# Fitting a nanobody to a charged face of Gene 25-like lysozyme

How do you grip a surface that water already suits so well? This site on Gene 25-like lysozyme is rich in glutamates, with an arginine, a lysine and some small nonpolar side chains among them. A binder has to compensate for the water it displaces from charged groups while fitting closely around the uncharged ones.

The target sequence is: MSLLGSDLSGEVNLRGDFGCITGLANLEAAIKRRLATPKGALFSHPEYGNPAWELIGENIDEVWVGRVCAALQECLEQEPRIRAIKITPYLYEGERLIRFNIAYQVISEQTAANLVWEVPLSGLS

The binder is a 114-residue nanobody, starting from: QVQLVESGGGLVQVGGSLRLSCVVSGSIFSSSSVGWYRQAPGKRREMVADIFSNGIALYAGSVKGRFTISRDNAKKTSYLQMNNVKPEDTGVYYCRLSSGGSYWGQGTQVTVSS

Predicted structure:
Amino acid sequence: MSLLGSDLSGEVNLRGDFGCITGLANLEAAIKRRLATPKGALFSHPEYGNPAWELIGENIDEVWVGRVCAALQECLEQEPRIRAIKITPYLYEGERLIRFNIAYQVISEQTAANLVWEVPLSGLS
Amino acid sequence: QVQLVESGGGLVQVGGSLRLSCVVSGSIFSSSSVGWYRQAPGKRREMVADIFSNGIALYAGSVKGRFTISRDNAKKTSYLQMNNVKPEDTGVYYCRLSSGGSYWGQGTQVTVSS
């Protein structure tokens, strides 16, 4: 029986490195999705997600910044395709926000990447 | 069902030591952060220490260098070692498990006497 995959194999070959580019974009999207999901929000997967969301209602001080960094680290450590995670907070008083830079290395590509996670300073006491 | 039970509270003299324990029922302990909070009479509940699933610990400035938080994932237990206690450490100590919300224990009283 001839497999239907002969035409699909030709399509993949015509796109060259499409699979590699799609793989990195899929990884970044998966990390973004995990960061955006409050831990426990998926009732079928209560361990999945970002625990930093639970800290948003607490007082913002130097200890709180460290706790958010640790929570973001824990969240990204759930992703086995990355390593060398480093979280660096930046305070932007004029914009009234704290930006957490999330740096990591993609293991399969041995490349550095980063994302940001921002928290507004407004309104919470 | 997640349940938290604190123990180890009591009377301790200024400069002394006390170890609190928080035993957690439920499979989510190993992936969750554990916090210790305290509430003194007439004051708001305040964060004392947090420990994340990866072992990173953070402390309130008032206890840093004197208290040590730890966790044992096999026993589903967090410990708060309180050294060189001061009168301001008096209060009810609560354990918090953070996983899709907060789970709290009933608290254990710590009283520091001279």

Every structure and outcome here is computed, and none has been confirmed by experiment. Residues are numbered sequentially along each chain, without an antibody numbering scheme.

In the starting model, the nanobody's CDR1 loop meets target Lys39 and Glu47, CDR2 lies along the target helix from Gly66 to Glu77, and CDR3 reaches target Lys39, Glu54 and Glu58. Each mutant is made from the best design so far, the current lead, and compared with it. All substitutions are in the binder.

## 1. Gly100 to Thr

What is the likely effect of changing Gly100 to Thr? A large loss in predicted binding. This CDR3 glycine uses its backbone to hydrogen-bond with target Glu54 and the backbone of target Lys39. The mutant cannot be placed reliably, so its contacts are unknown. In the loop as it stands, a branched side chain may disturb that backbone geometry.

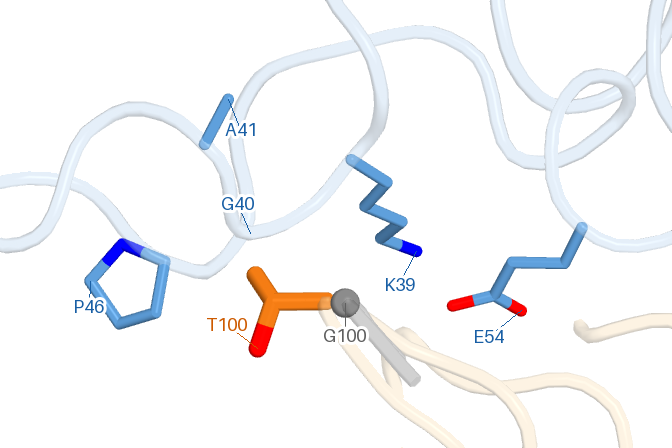
Gly100 to Thr overlaid on the earlier pose, with the old residue gray, the new one orange and target residues, including Lys39 and Glu54, blue. Only one of the repeated predictions is pictured each time, with dashes for its possible hydrogen bonds; a bond that most other predictions lack is treated as absent in the text.

## 2. Ser31 to Arg

If the lead acquires Ser31 to Arg, which way does binding move? Downward, most likely. In CDR1, Ser31 hydrogen-bonds to target Glu47 and, through its backbone, to target Lys39. Arginine might seem a good partner for the glutamate, but no dependable complex emerges. Its length, or its charge so near the lysine, could be the obstacle.

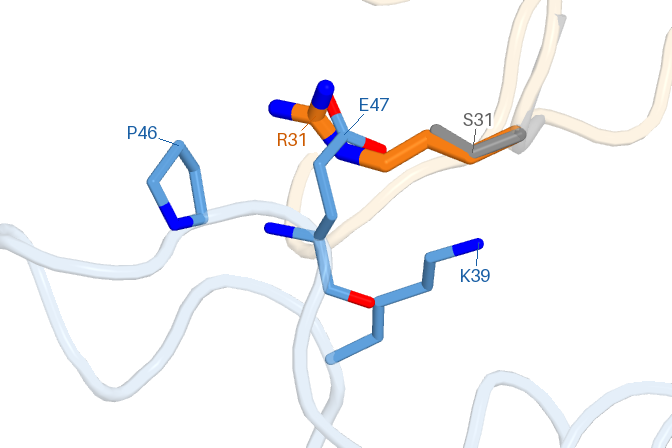
Ser31 to Arg overlaid on the earlier pose, beside target Lys39, Pro46 and Glu47.

## 3. Ser31 to Arg and Ser53 to His

Does a mutant combining Ser31 to Arg with Ser53 to His retain less affinity than the lead? Yes, it is predicted to retain less. Ser53, in CDR2, rests against target Glu74 and hydrogen-bonds to it through both backbone and side chain. The new contacts are uncertain, and since Arg31 is unfavorable alone, the loss cannot be pinned on histidine.

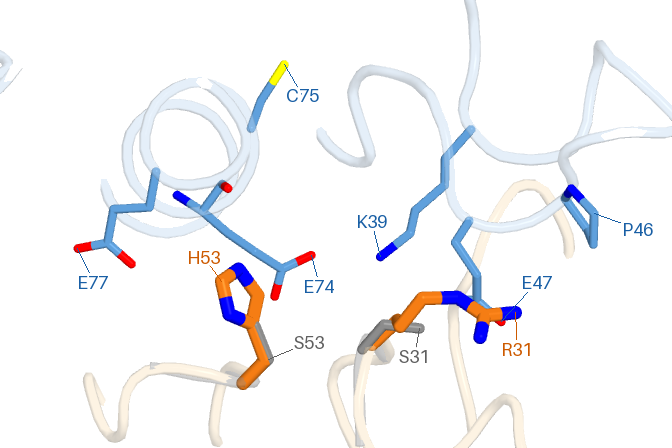
Ser31 to Arg and Ser53 to His overlaid on the earlier pose, near target Lys39, Glu47 and Glu74.

## 4. Ser53 to Pro and Ile56 to Phe

Would Ser53 to Pro together with Ile56 to Phe be expected to raise or lower binding? Lower it sharply, with no clear docking position. Proline lacks the hydroxyl and backbone NH that serine can offer target Glu74. Phenylalanine may crowd target Ala70, which Ile56 touches from CDR2. Either substitution could be responsible.

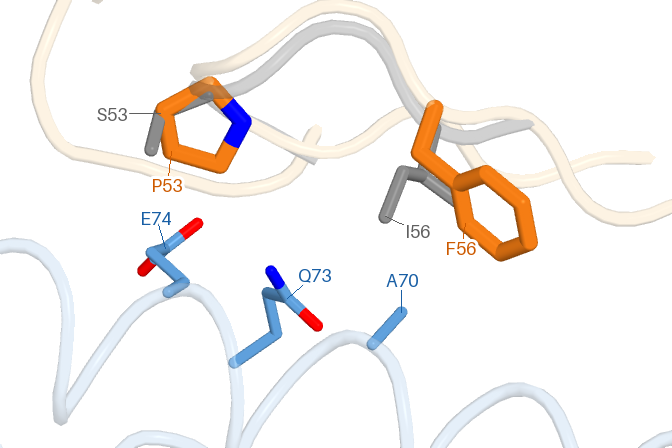
Ser53 to Pro and Ile56 to Phe overlaid on the earlier pose, with target Ala70, Gln73 and Glu74.

## 5. Ser98 to Thr

What is Ser98 to Thr likely to do? Make no real difference to predicted binding. Either residue only grazes target Glu54 from CDR3, so the added methyl group seems to have little to do. Binder Ile56 gains a contact with target Gln73, but the starting design remains the lead.

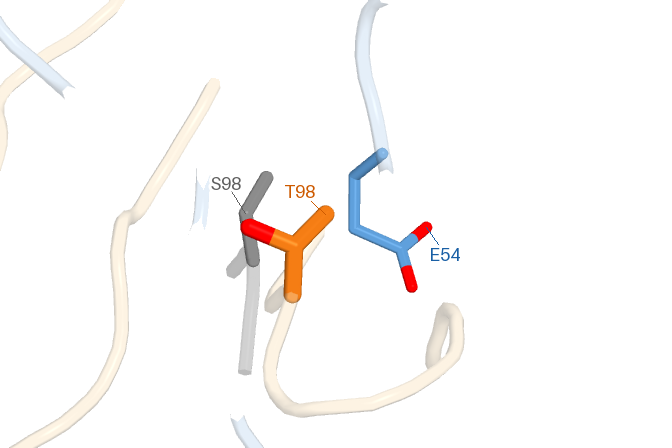
Ser98 to Thr beside target Glu54.

## 6. Phe52 to Leu

Suppose the lead takes on Phe52 to Leu: where does binding go? Far downward, most likely. The CDR2 ring lies against target Arg67, Ala70 and Ala71, where the small alanines leave room for a broad, flat side chain. Leucine yields no trustworthy pose, suggesting that hydrophobicity alone cannot replace the ring's shape.

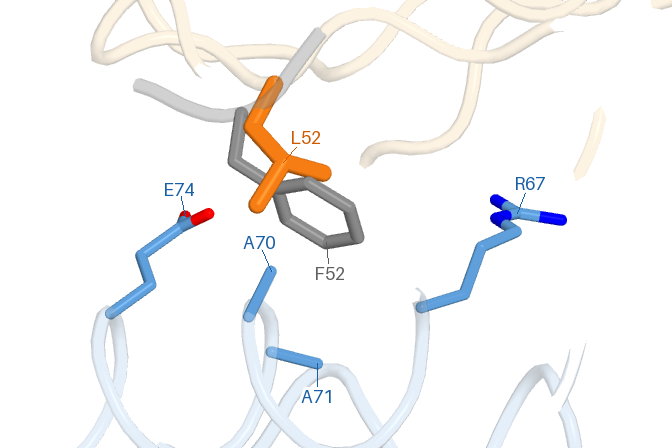
Phe52 to Leu among target Arg67, Ala70, Ala71 and Glu74.

## 7. Asn54 to Gly

Does the Asn54 to Gly mutant hold less affinity than the lead? Yes, far less in the prediction. This CDR2 asparagine touches target Glu77 and hydrogen-bonds to it, a natural pairing of amide and carboxylate. Glycine removes the amide and may loosen the loop, either of which could explain why the mutant's placement is unresolved.

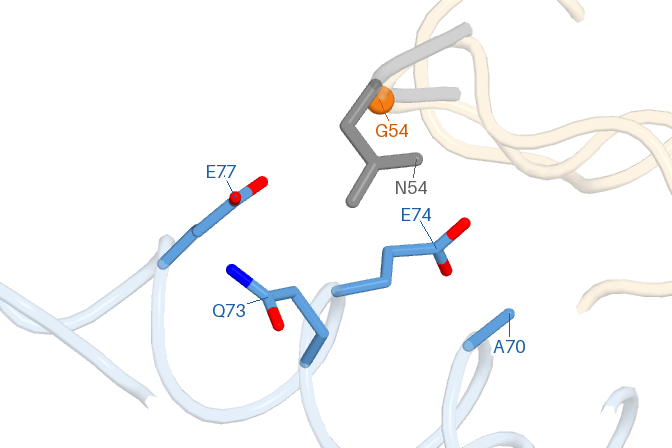
Asn54 to Gly overlaid on the earlier pose, near target Gln73, Glu74 and Glu77.

## 8. Gly100 to Asn

Should Gly100 to Asn raise or lower binding? Raise it, most likely. Asparagine preserves the backbone hydrogen bonds to target Lys39 and Glu54 while adding contact with target Gly40 and Ala41. Elsewhere, binder Tyr37 settles against target Glu58, and binder Arg96 gains a salt bridge to target Glu54.

A compact polar side chain apparently fills space beside the target loop without upsetting the backbone pairing. This mutant becomes the current lead.

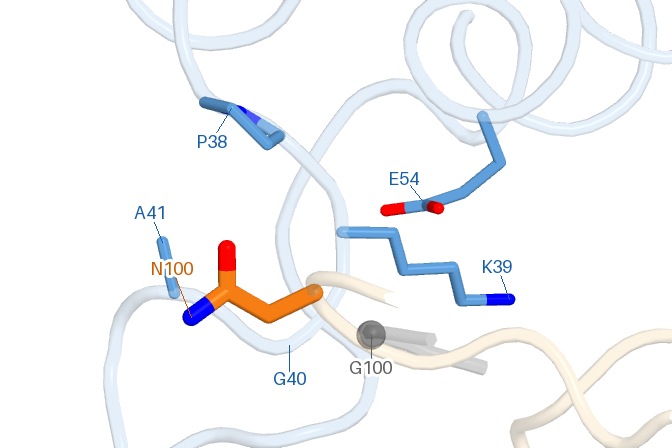
Gly100 to Asn with target Pro38, Lys39, Gly40, Ala41 and Glu54.

## 9. Asn100 to Trp

What effect should we expect from Asn100 to Trp? Probably a large loss in binding. Asparagine fits against target Gly40 and Ala41, whereas the tryptophan mutant has no convincing placement. Its bulky rings plausibly keep the two backbones too far apart to hydrogen-bond.

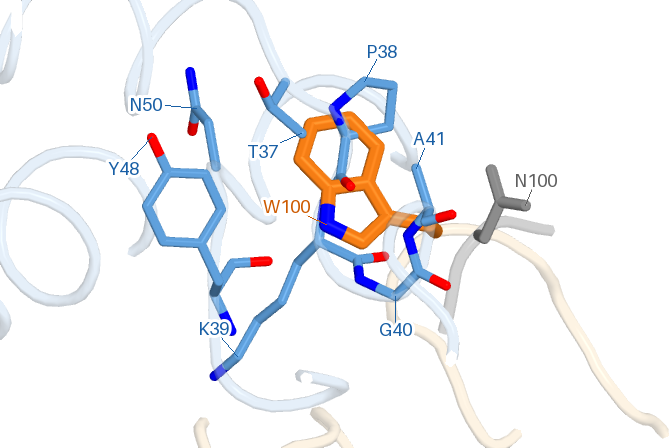
Asn100 to Trp overlaid on the earlier pose, near target Lys39, Gly40, Ala41 and Tyr48.

## 10. Asn100 to Leu

If the substitution is Asn100 to Leu instead, which way does binding move? Steeply down, in the model. Leucine is close to asparagine in size, yet its complex is also uncertain. Bulk may be only part of the problem: the backbone around target Lys39 and Gly40 may prefer a polar neighbor.

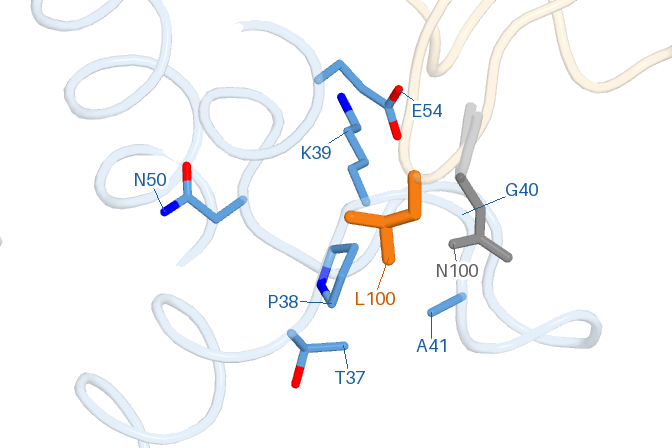
Asn100 to Leu overlaid on the earlier pose, near target Lys39, Gly40, Ala41 and Glu54.

## 11. Ile28 to Trp

Does Ile28 to Trp leave less affinity than the lead has? Yes, much less is predicted. Ile28, in CDR1, merely brushes target Pro46. An aromatic ring could in principle stack on that proline, but no reliable arrangement appears. The slight original contact does not explain so large a loss.

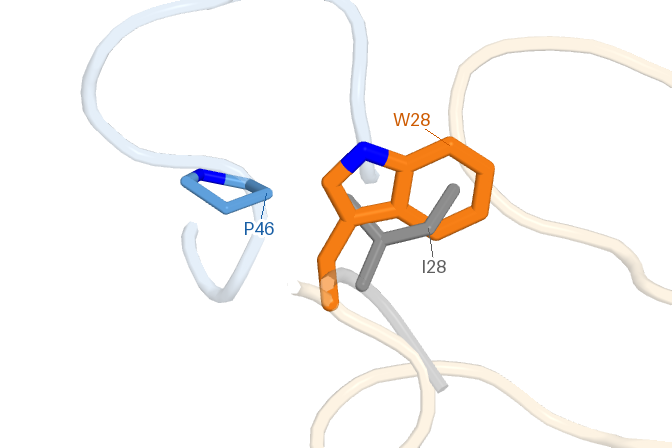
Ile28 to Trp overlaid on the earlier pose, beside target Pro46.

## 12. Gly101 to Pro

Would Gly101 to Pro be expected to strengthen or weaken binding? Strengthen it, most likely. Glycine's backbone hydrogen bond to target Glu54 gives way to a glancing contact, and the surrounding interface adjusts. Binder Ser32 gains a hydrogen bond to target Lys39 as binder Ser53 loses one. Binder Ser53 and Asn100 gain contact with target Glu74 and Pro38, respectively, while binder Ser31 and Phe52 lose their packing against target Glu47 and Pro51.

These trades do not clearly explain the gain, though proline may stiffen CDR3 in a useful shape. Pro101 joins Asn100 in the current lead.

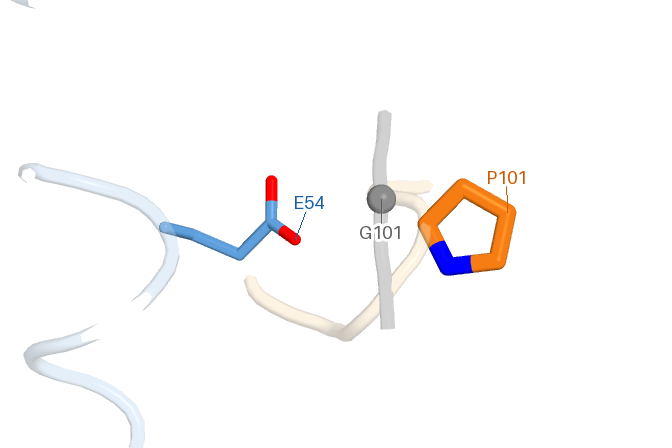
Gly101 to Pro beside target Glu54.

## 13. Ser31 to Thr

What is the likely result of Ser31 to Thr? Essentially unchanged binding, by prediction. Both small, neutral residues make the backbone hydrogen bond to target Lys39. Binder Ile28 and Phe52 pick up contacts with target Glu47 and Glu74, respectively, and binder Asn54 regains a hydrogen bond to target Glu77. These additions bring no clear benefit, so Ser31 stays.

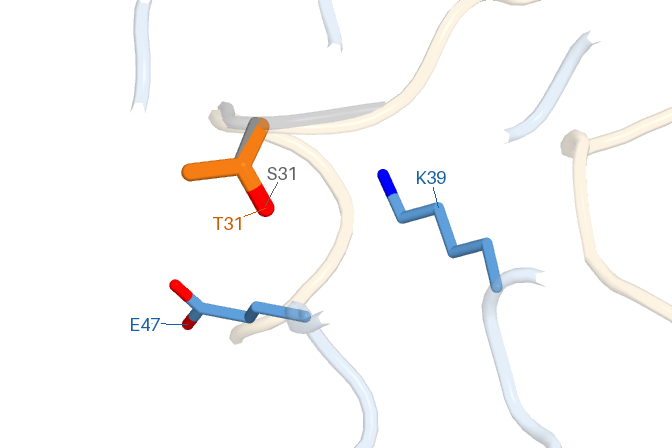
Ser31 to Thr with target Lys39 and Glu47.

## 14. Asp50 to Glu and Asn100 to Thr

If the lead acquires both Asp50 to Glu and Asn100 to Thr, where does binding go? Upward, most likely. In CDR2, Glu50 keeps the salt bridge to target Arg67 but loses aspartate's close packing there. Thr100 retains asparagine's contacts with target Pro38 and Glu54 and its backbone pairing with target Lys39, and adds a hydrogen bond to that lysine's backbone. Binder Phe52 gains contact with target Glu74, binder Asn54 hydrogen-bonds to target Glu77, and binder Ser102 loses a hydrogen bond to target Glu54.

Both substitutions are carried forward, and neither can be credited alone. Threonine at this position fares badly in the starting design, so its value seems to depend on Pro101, Glu50 or both.

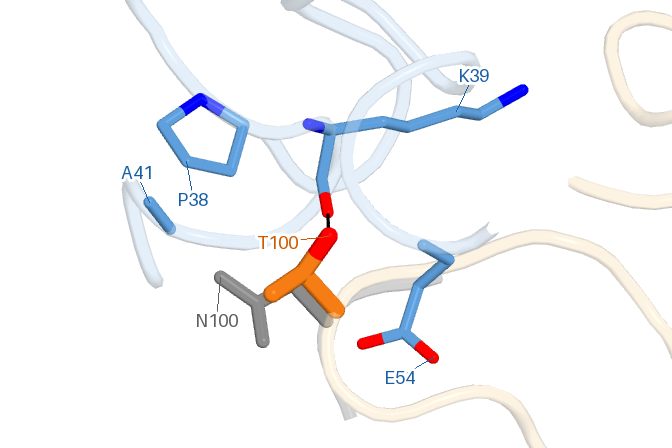
Asn100 to Thr with target Pro38, Lys39, Ala41 and Glu54.

## 15. Arg96 to Leu

Does the Arg96 to Leu mutant keep less affinity than the lead? Yes, its computed affinity is far lower. Arg96, in CDR3, sits near the like charge of target Arg67, so removing it might look helpful, yet the docking becomes uncertain. That contact does not explain the result. Its salt bridges to target Glu54 and Glu58 in earlier designs suggest that its charge may suit the wider acidic surface.

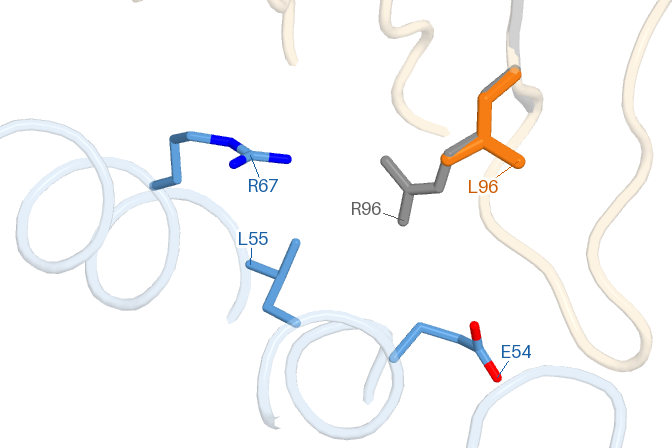
Arg96 to Leu overlaid on the earlier pose, with target Glu54, Leu55 and Arg67.

## 16. Ser31 to Asp

Is Ser31 to Asp expected to raise or lower binding? Lower it greatly. The modelled nanobody adopts a different pose, in which Asp31 has no consistent target contact to replace serine's backbone bond to target Lys39. Repulsion from target Glu47 is one possible cause.

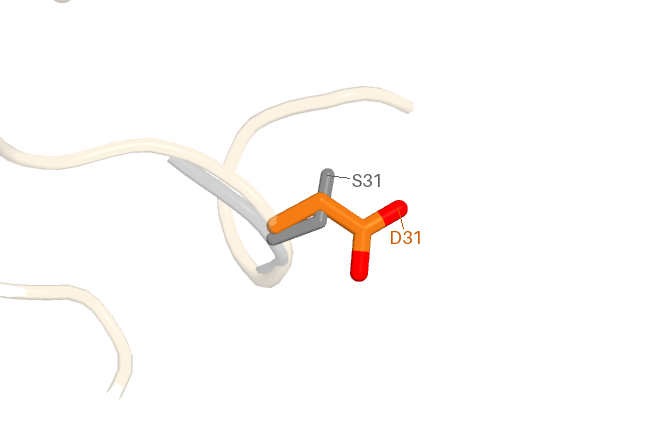
Ser31 to Asp with the old binder overlaid on the new pose, and no target residue near enough to draw.

## 17. Leu58 to Asp

What is the probable effect of Leu58 to Asp? A large drop in predicted binding. Leu58, in CDR2, covers target Gly66 and Arg67. Aspartate could in theory pair with the arginine, but the model finds no settled complex. This stretch of helix appears to favor nonpolar cover over another charge.

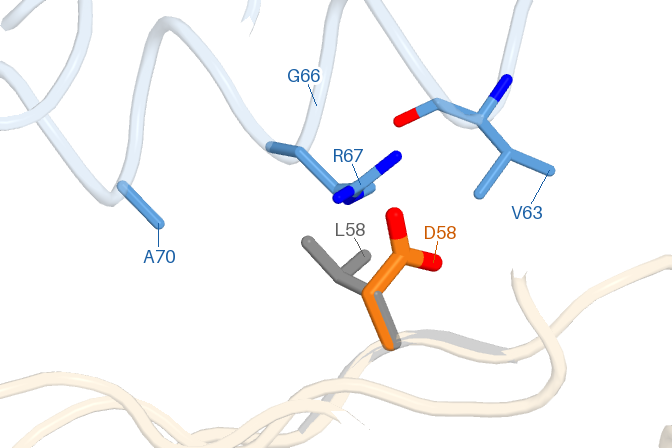
Leu58 to Asp overlaid on the earlier pose, with target Val63, Gly66, Arg67 and Ala70.

## 18. Pro101 to Lys

Were the lead to acquire Pro101 to Lys, which way would binding move? A long way down, most likely. Proline only skims target Glu54, and although lysine offers a complementary charge, its mutant cannot be docked with confidence. This fits the idea that loop shape matters more here than direct contact.

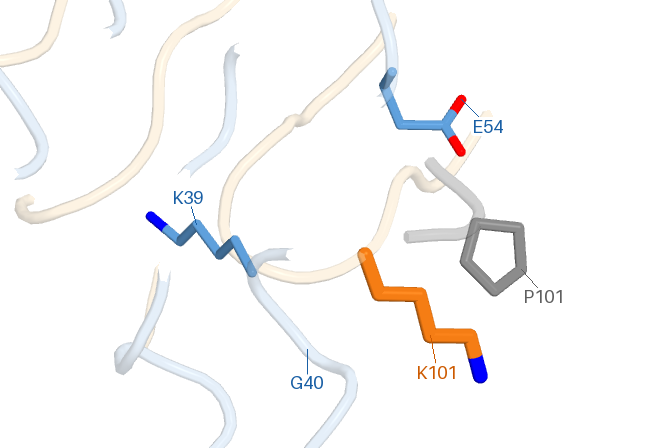
Pro101 to Lys overlaid on the earlier pose, with target Lys39, Gly40 and Glu54.

## What this target wants from a binder

The best design is mutant 14, which differs from the start by Asp50 to Glu, Gly100 to Thr and Gly101 to Pro. It is predicted to bind far better than the starting nanobody, with a confidently modelled interface.

Its sequence is: QVQLVESGGGLVQVGGSLRLSCVVSGSIFSSSSVGWYRQAPGKRREMVAEIFSNGIALYAGSVKGRFTISRDNAKKTSYLQMNNVKPEDTGVYYCRLSSTPSYWGQGTQVTVSS

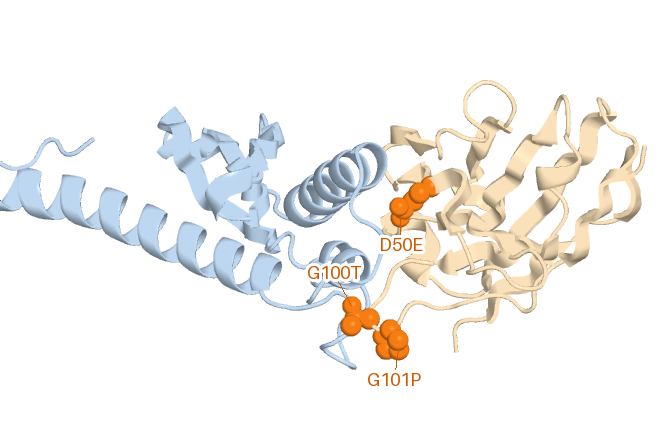
The whole final complex, with the target pale blue, the binder pale orange and side chains that differ from the start as orange spheres.

Along the target helix, the predictions favor nonpolar cover bordered by polar partners. Binder Phe52 lays an aromatic ring over target Arg67, Ala70, Ala71 and Glu74, with hydrophobic Leu58 alongside. An acidic residue at binder position 50 pairs with target Arg67, while binder Ser53 and Asn54 hydrogen-bond to target Glu74 and Glu77. The binder's framework residues Tyr37 and Met47 also contact target Arg67, though no mutant tests them.

At the target loop around Lys39, the predictions favor backbone hydrogen bonds and compact side chains. In the binder, that means a small, neutral Ser or Thr at 31, Pro at 101, and a small polar residue at 100: Asn, or Thr when accompanied by Glu50 and Pro101. They also favor keeping Arg96.

They argue against charge at binder position 31, Trp at 28, Trp or Leu at 100, and stripping the ring from 52 or the amide from 54. They also disfavor Asp58 and Lys101 in the binder, even though each has an opposite charge nearby on the target.